Designing a nanobody against glutaredoxin-related protein 5

The target is mitochondrial glutaredoxin-related protein 5 from Acalyptratae, a group of flies. Its site combines a loop with neighbouring strands and helices, mixing acidic and hydrophobic side chains. All structures and changes in binding described here are computed predictions, with no experimental observation behind them.

Target sequence: MNRICQSLRHPRYQILATTAPQSLLTRFLAADAATGAAVDKATMDKLVRTNKVVVFMKGNPQAPRCGFSNAVVQIMRMHGVQYDAHDVLQNESLRQGVKDYTDWPTIPQVFINGEFVGGCDILLQMHQSGDLIEELKKAGIISELLKAEEAKQQDDKAK

Starting nanobody: EVQLVESGGGLVQAGESLRLSCAASGSISSRAVIGWYRQPPGKQREGVAAIFNDIGSFYAESVKGRFAISKANAKNTVYLQMNSLRPEDTAVYYCKVKSNTDEYWGQGTQVTVSS

Computed backbone of the complex, before any changes:
């Protein structure tokens, strides 16, 4: 039973790819299997759930490559949030995949508990209003800003 | 199940304005991105404007400053105000609602801008 599936999928595909310097037809077939299209919905579903907070950005948290991505990094730092960061400048398939996934055309894009919550402007507004603290709490994350406020209230009560 | 119905299309002269409406028949998730797309004659469908969370909006460069997207939550309706219309704005305009779990398209409304 399983021999037929293995034979049909493996030898022809690989043989065509290895006999010439990247024949155009073979490269398109291999690209479809590996790198040819925007990251699909099933892969995006997994990526946005690899951590409680997942950020798609230009650059990385140590070296953001645009002001909007840097603003998201600074907001997350202020809240003490651990997150997975994906640099879309290193992967055009990912850059297009996240835009297709949300229908939102700009980077950065922030996901909390697997749901899109916005880019830089919306995250900044949530930060300024205190709504980000509540959103993080719903995901089981206690913001460092909330911890600091609670510690101050305990000091006041001890007086 | 959400159904989307566009209206407000028509024939206008260059420089005039139109307002498109997209009425939804059911609740739209607060986590949904709502967008307007258009398909010019003989061309691929392209994004025009999008709104998220009533405050995040985006516009294609070709319509920036002329078009405005807005949402009336009480009416469950999204609008596209189109000012200073040009012949190249001629297209069928579509409303789309997208979230992680849902994707809905409207049927489209024709906009024709004559010189």
């Amino acid at each position: 039973m399983n021999r037929i599936c293995q034979s049909l999928r493996h030898p022809r595909y690989q043989i065509l790819a290895t006999t010439a310097p990247q024949s155009l037809l073979t490269r398109f077939l291999a690209a479809d299997a590996a790198t040819g299209a925007a990251v699909d919905k099933a892969t995006m579903d997994k990526l946005v759930r690899t951590n409680k907070v997942v950020v798609f950005m230009k650059g990385n948290p140590q070296a953001p490559r645009c002001g909007f991505s840097n603003a998201v990094v600074q907001i997350m730092r202020m809240h003490g949030v651990q997150y997975d960061a994906h640099d879309v400048l290193q992967n055009e398939s990912l850059r297009q995949g996240v835009k297709d996934y949300t229908d939102w055309p700009t980077i950065p894009q922030v996901f909390i508990n697997g749901e899109f919550v916005g880019g830089c402007d919306i995250l900044l507004q949530m930060h300024q209003s205190g709504d980000l603290i509540e959103e993080l709490k719903k995901a089981g994350i206690i913001s460092e800003l909330l911890k600091a406020e609670e510690a101050k209230q305990q000091d006041d009560k001890a007086k | 199940e959400v159904q989307l119905v566009e209206s407000g299309g028509g024939l206008v002269q260059a420089g005039e304005s139109l307002r498109l409406s997209c009425a939804a028949s059911g609740s739209i998730s607060s986590r949904a991105v709502i967008g307007w797309y258009r398909q010019p004659p003989g061309k691929q469908r392209e994004g025009v404007a999008a709104i998220f969370n009533d405050i995040g909006s985006f516009y294609a460069e070709s319509v920036k400053g002329r078009f405005a997207i807005s949402k009336a939550n009480a009416k469950n309706t999204v609008y596209l105000q189109m000012n200073s219309l040009r012949p190249e704005d001629t297209a069928v305009y579509y409303c789309k609602v997208k979230s992680n779990t849902d994707e809905y398209w409207g049927q489209g409304t024709q906009v024709t801008v004559s010189s």

Residues are numbered sequentially along each chain, not by an antibody scheme. The nanobody's binding loops, CDR1, CDR2 and CDR3, initially meet the target around Asp103, Trp104, Phe116 and Ile122. Each mutant is compared with its parent, the best design so far.

1. What happens with Phe52Leu, Ile55Gly and Phe58Tyr in CDR2, plus Asn100Val in CDR3? The mutant ranks far worse and is dropped. In the parent, Phe52 lies against a target patch including Trp104, Phe116 and Ile122, while Ile55 meets the target's Ile122 and Gln125. Shrinking both may remove too much hydrophobic surface, but the mutant has no reliable pose to confirm this.

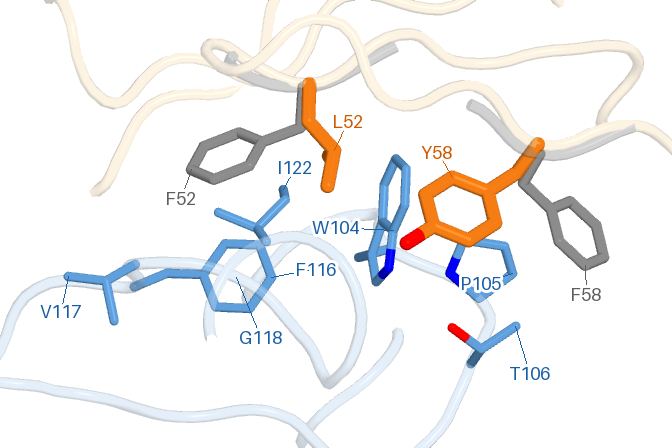
Phe52Leu and Phe58Tyr overlaid on the parent's pose near target Trp104, Pro105 and Phe116, with old side chains gray, new ones orange and target residues blue. Only one of the repeated predictions is pictured each time, with dashes for its possible hydrogen bonds; the discussion ignores those that don't recur across predictions.

2. Suppose Phe52Leu comes with Val33Asp, Gly56Ala and Lys98Tyr instead? Predicted binding is much worse, and the parent stays. The binder's Val33, in CDR1, and Lys98, in CDR3, both touch the target's Asp103. Adding a negative charge and removing a positive one beside that acid is plausibly unfavorable, although the new arrangement is uncertain.

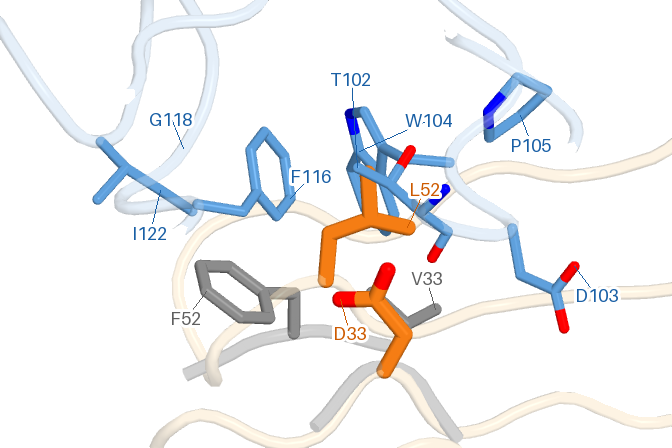
Phe52Leu and Val33Asp overlaid near target Asp103, Trp104 and Phe116.

3. How do Ala50Asp, Gly56Val, Phe58Trp and Asn100His fare together? They rank far below the parent and are discarded. The binder's Ala50, in CDR2, rests on the target's Trp104, and Phe58 on its Pro105 and Thr106. Burying a carboxylate against tryptophan could be costly, as could crowding that loop, but no dependable structure emerges to tell us.

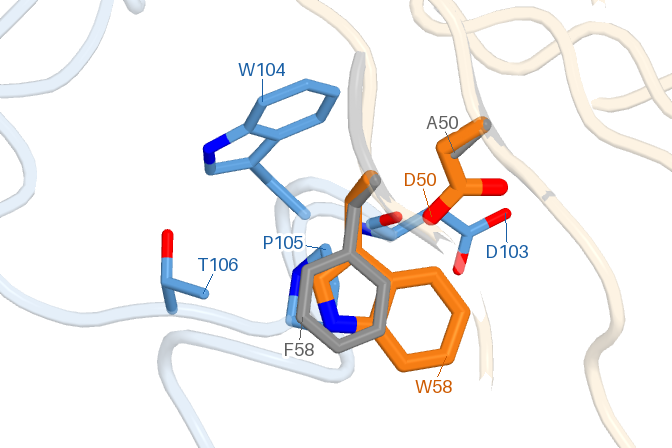
Phe58Trp and Ala50Asp overlaid near target Trp104, Pro105 and Thr106.

4. What about Arg31Trp, Ile51Ser, Phe58Ile and Asn100His? This mutant is predicted to bind far worse, so the parent remains. In CDR1, Arg31 forms salt bridges with the target's Glu115 and Glu135, which tryptophan cannot replace. The binder's Asn100 also has a hydrogen bond at stake, to the backbone of target Gly114. With the mutant's placement unresolved, no single substitution can be blamed.

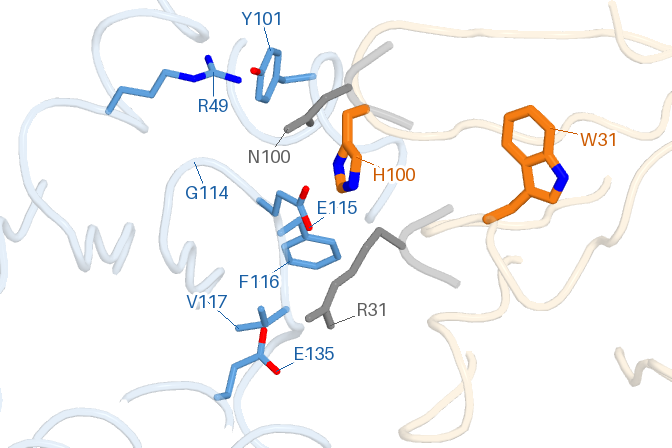
Asn100His and Arg31Trp overlaid near target Gly114, Glu115 and Glu135.

5. Where do Arg31Tyr, Ala50Glu, Phe52Pro and Lys96Asn take the design? Its rank falls steeply, and none is kept. The parent's Lys96, in CDR3, forms a salt bridge with target Asp103. The mutant, which cannot be placed reliably, gives up positive charges and adds an acid facing an already acidic site. Proline may also distort CDR2.

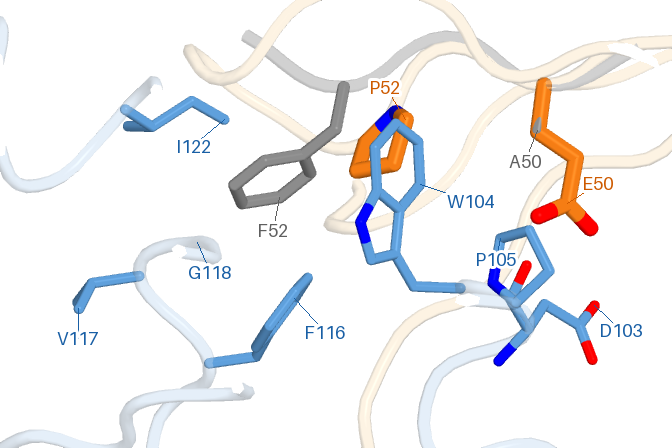
Phe52Pro and Ala50Glu overlaid near target Asp103, Trp104 and Phe116.

6. What would you expect from Val33Ile, Ala50Glu, Lys96His and Asn100Tyr? The combination ranks much worse and is set aside. Histidine is shorter than lysine and mostly neutral, so it probably cannot maintain the salt bridge to target Asp103, while glutamate again brings charge toward target Trp104. These are inferences from the parent, since the mutant yields no trustworthy complex.

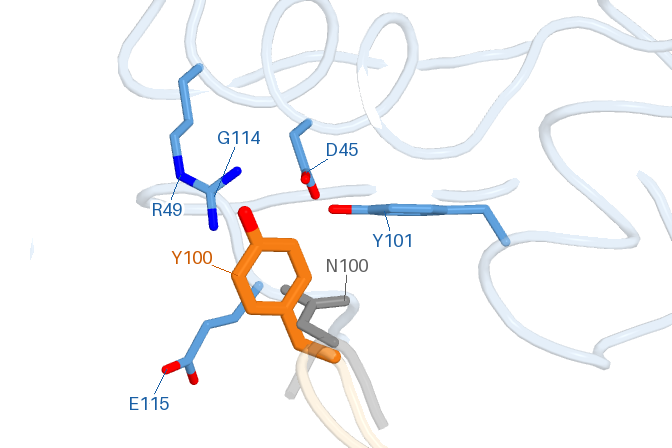
Asn100Tyr overlaid near target Arg49, Tyr101 and Gly114.

7. What if the substitutions are Phe52Leu, Asp54Arg and Phe58Ala, all in CDR2? The ranking is about the same, and the parent is retained. Leu52 keeps the target's Trp104, Phe116 and Ile122 but loses Val117 and Gly118. Ala58 still touches target Pro105, exchanging Thr106 for Trp104, and neither side chain at binder position 54 makes a lasting contact. In this combination, both phenylalanine rings appear dispensable.

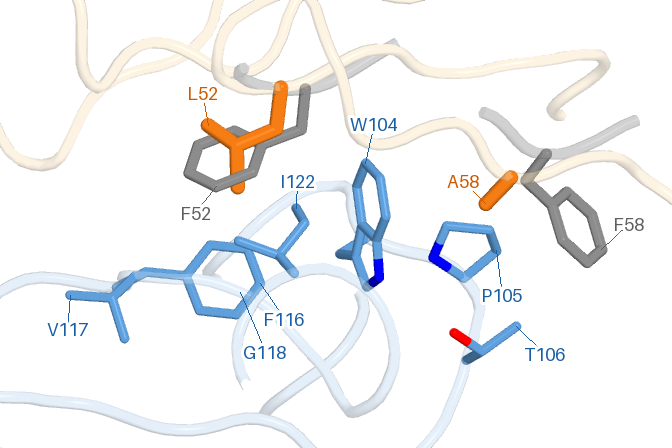
Phe52Leu and Phe58Ala beside target Trp104, Pro105, Phe116 and Ile122.

8. How does a mutant with Ala50Phe, Gly56Leu, Phe58Ile and Asn100Ile compare? It is predicted to bind about as well and does not replace the parent. Phe50 extends to target Pro105, Ile58 adds target Trp104, and Leu56 settles against the target's Trp104, Asp121 and Ile122. Ile100 gives up the bond to target Gly114, but touches target Tyr101 and makes a backbone hydrogen bond to target Lys41. Meanwhile, Arg31 loses its salt bridge to target Glu115, so gains and losses may cancel.

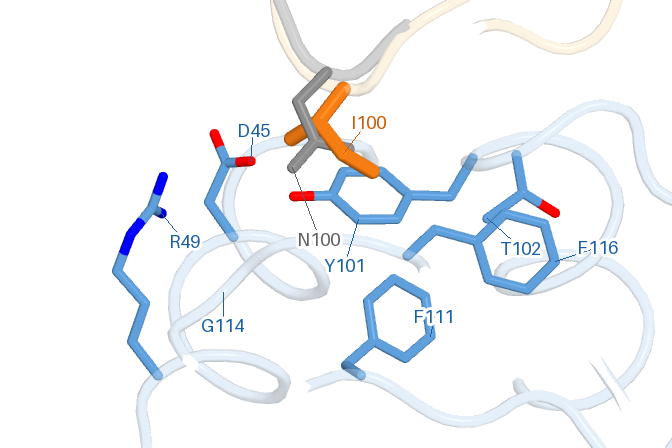
Asn100Ile beside target Tyr101, Phe111 and Gly114.

9. What follows from Phe52Ser, Lys98Arg and Asn100Tyr? Far worse predicted binding leaves the parent in place. Serine is small and polar, probably a poor cover for the target's Trp104 and Phe116. Arginine preserves the charge of the binder's Lys98, but its broader tip may fit differently against target Tyr101 and Asp103. No convincing pose is available to test either idea.

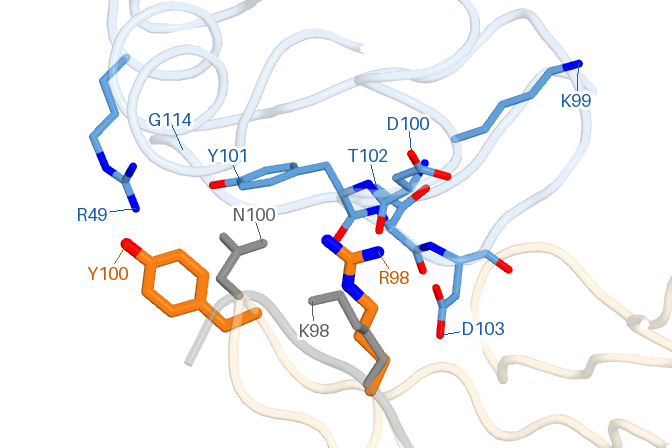
Asn100Tyr and Lys98Arg overlaid near target Tyr101, Asp103 and Gly114.

10. And Val33Phe with Lys96Ile and Asn100Glu? This mutant ranks far worse and goes no further. The binder's compact Val33 fits against target Asp103, Trp104 and Phe116, where a ring might crowd, and isoleucine cannot supply the salt bridge that Lys96 makes. The added glutamate may also repel nearby target acids, though the new geometry is undetermined.

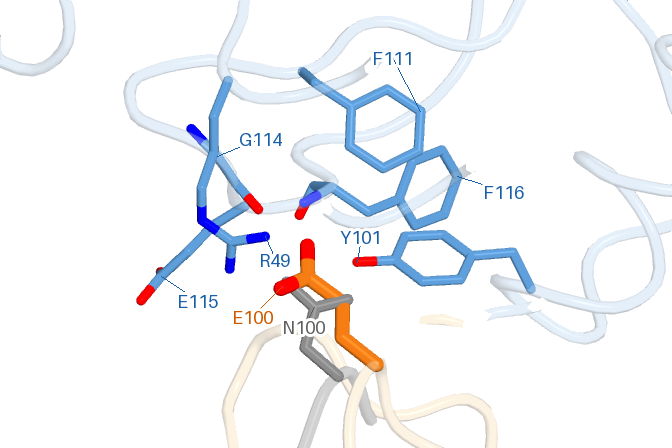
Asn100Glu overlaid near target Tyr101, Gly114 and Glu115.

11. What do Val33Ile, Phe52Arg, Ser57Asp and Phe58Asp do? They make predicted binding much worse, and the parent stands. Charged groups replace the CDR2 rings that cover the target's Trp104, Pro105 and Phe116. The cost of stripping water from those charges is a plausible explanation, but the mutant's contacts cannot be assigned.

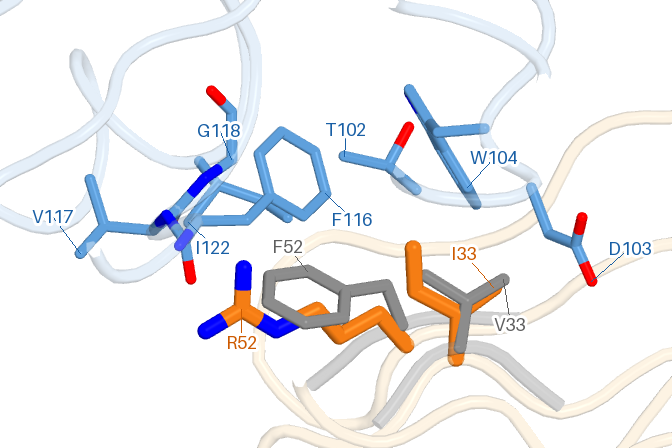
Phe52Arg and Val33Ile overlaid near target Trp104, Phe116 and Ile122.

12. What comes of Phe52Leu, Gly56Val and Asn100Val? The mutant ranks better and becomes the parent. Where glycine only grazes the target's Trp104 and Ile122, Val56 sits against both. Leu52 keeps target Trp104 and Phe116 while losing the rest of the ring's contacts, and the binder's Asn53 now meets target Ile122. Val100 trades the hydrogen bond to target Gly114 for contact with target Tyr101. The added nonpolar packing may outweigh the losses, which include Arg31's bridge to target Glu115 and Lys96's packing against target Asp103. Each substitution has already appeared in a far worse mutant, so its companions matter.

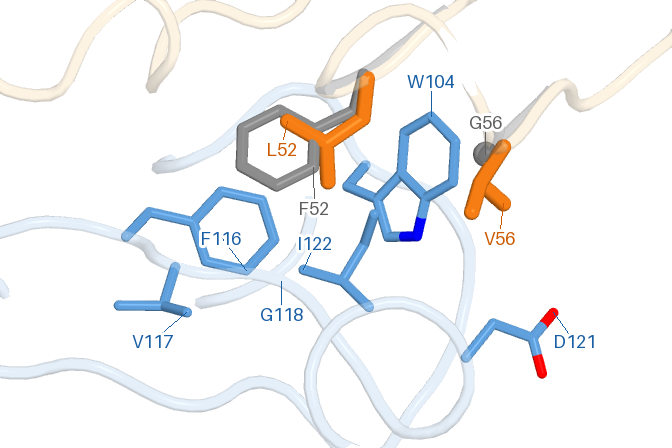
Phe52Leu and Gly56Val near target Trp104, Phe116 and Ile122, with the old binder laid onto the new pose.

13. On this parent, what is the effect of Ile55Gly, Phe58Leu, Lys98Leu and Val100Gln? The result ranks far worse and is abandoned. Ile55 now only brushes the target, but Lys98 lies against target Asp103 and Val100 against target Tyr101. Removing a charge beside the acid and adding polarity beside the ring could both hurt; without a credible pose, the cause stays open.

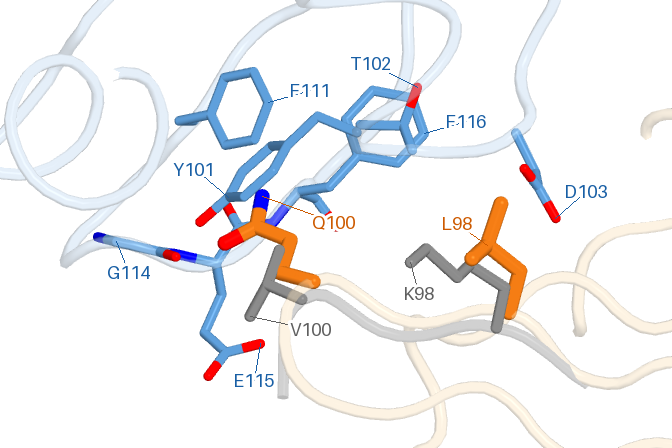
Val100Gln and Lys98Leu overlaid near target Tyr101 and Asp103.

14. What does Ala50Trp do on its own? The mutant is predicted to bind better and is carried forward. Alanine reaches only the target's Trp104, whereas tryptophan spans both Trp104 and Pro105. Here the credit belongs to one substitution, probably because its broad ring buries more nonpolar surface. Phenylalanine reaches the same residues in mutant 8 without a net gain, but accompanying substitutions obscure its effect.

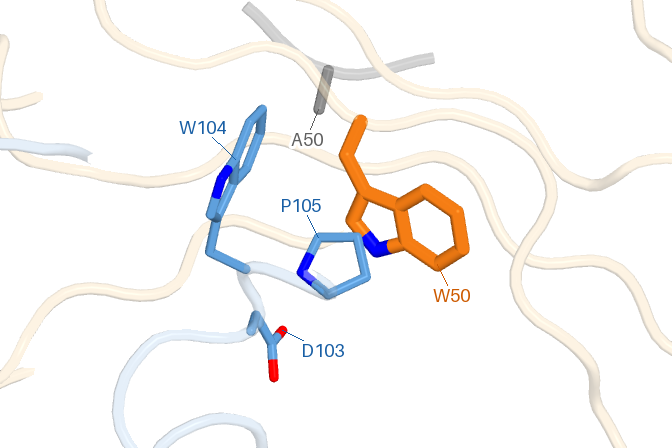
Ala50Trp beside target Asp103, Trp104 and Pro105.

15. How does the design respond to Ile51Arg, Phe58Ala, Ser99Thr and Thr101Arg? It ranks better, and all are kept. In CDR3, Thr101 has no steady partner, but Arg101 forms a salt bridge with target Glu115, despite approaching the like-charged target Arg49. Ala58 again exchanges target Thr106 for Trp104, while Arg51 and Thr99, like their predecessors, hardly reach the target. The binder's Trp50 gains a hydrogen bond to the backbone of target Asp103, and Lys98 adds contact with target Thr102. The smaller Ala58 may let Trp50 settle, but no mutant isolates that effect.

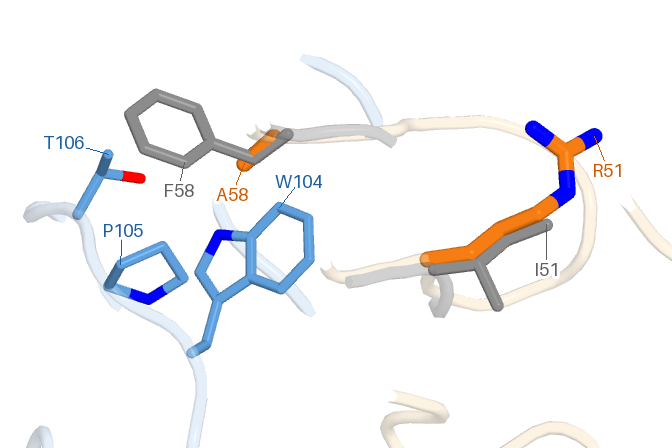
Phe58Ala and Ile51Arg beside target Trp104, Pro105 and Thr106.

Mutant 15 is the best design overall and ranks far better than the start. It has a confidently predicted interface and carries Ala50Trp, Ile51Arg, Phe52Leu, Gly56Val, Phe58Ala, Ser99Thr, Asn100Val and Thr101Arg.

Final nanobody: EVQLVESGGGLVQAGESLRLSCAASGSISSRAVIGWYRQPPGKQREGVAWRLNDIVSAYAESVKGRFAISKANAKNTVYLQMNSLRPEDTAVYYCKVKTVRDEYWGQGTQVTVSS

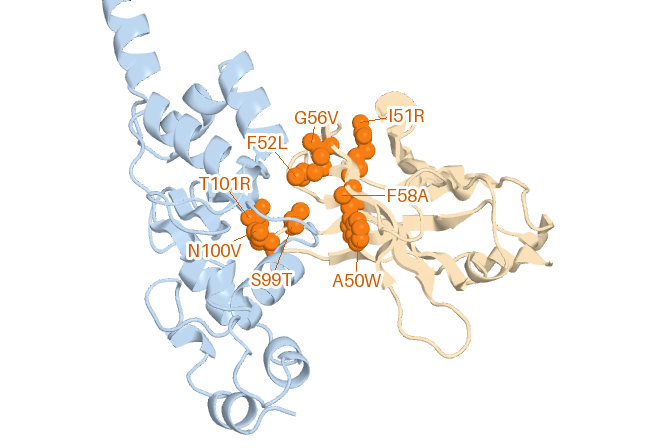
The final complex, with the target pale blue, the binder pale orange and side chains that differ from the start as orange spheres.

So what does this target want from a binder? The predictions favor a hydrophobic CDR2 face over the target's Trp104, Pro105, Phe116 and Ile122. Tryptophan at binder position 50 has the clearest support, accompanied by aliphatic side chains at 52, 55 and 56, with alanine sufficient at 58. Around target Asp103, they favor keeping the binder's compact Val33, the hydrogen bond from framework Tyr37, and the positive Lys96 and Lys98. Toward the edge, Val100 covers target Tyr101, while the binder's Arg31 and Arg101 pair with target Glu135 and Glu115, respectively.

The predictions discourage acids at binder positions 33, 50 and 58, serine, arginine or proline at 52, glycine at 55, and replacing either lysine. Because these substitutions appear only in combinations, each is a warning whose individual cost remains unknown.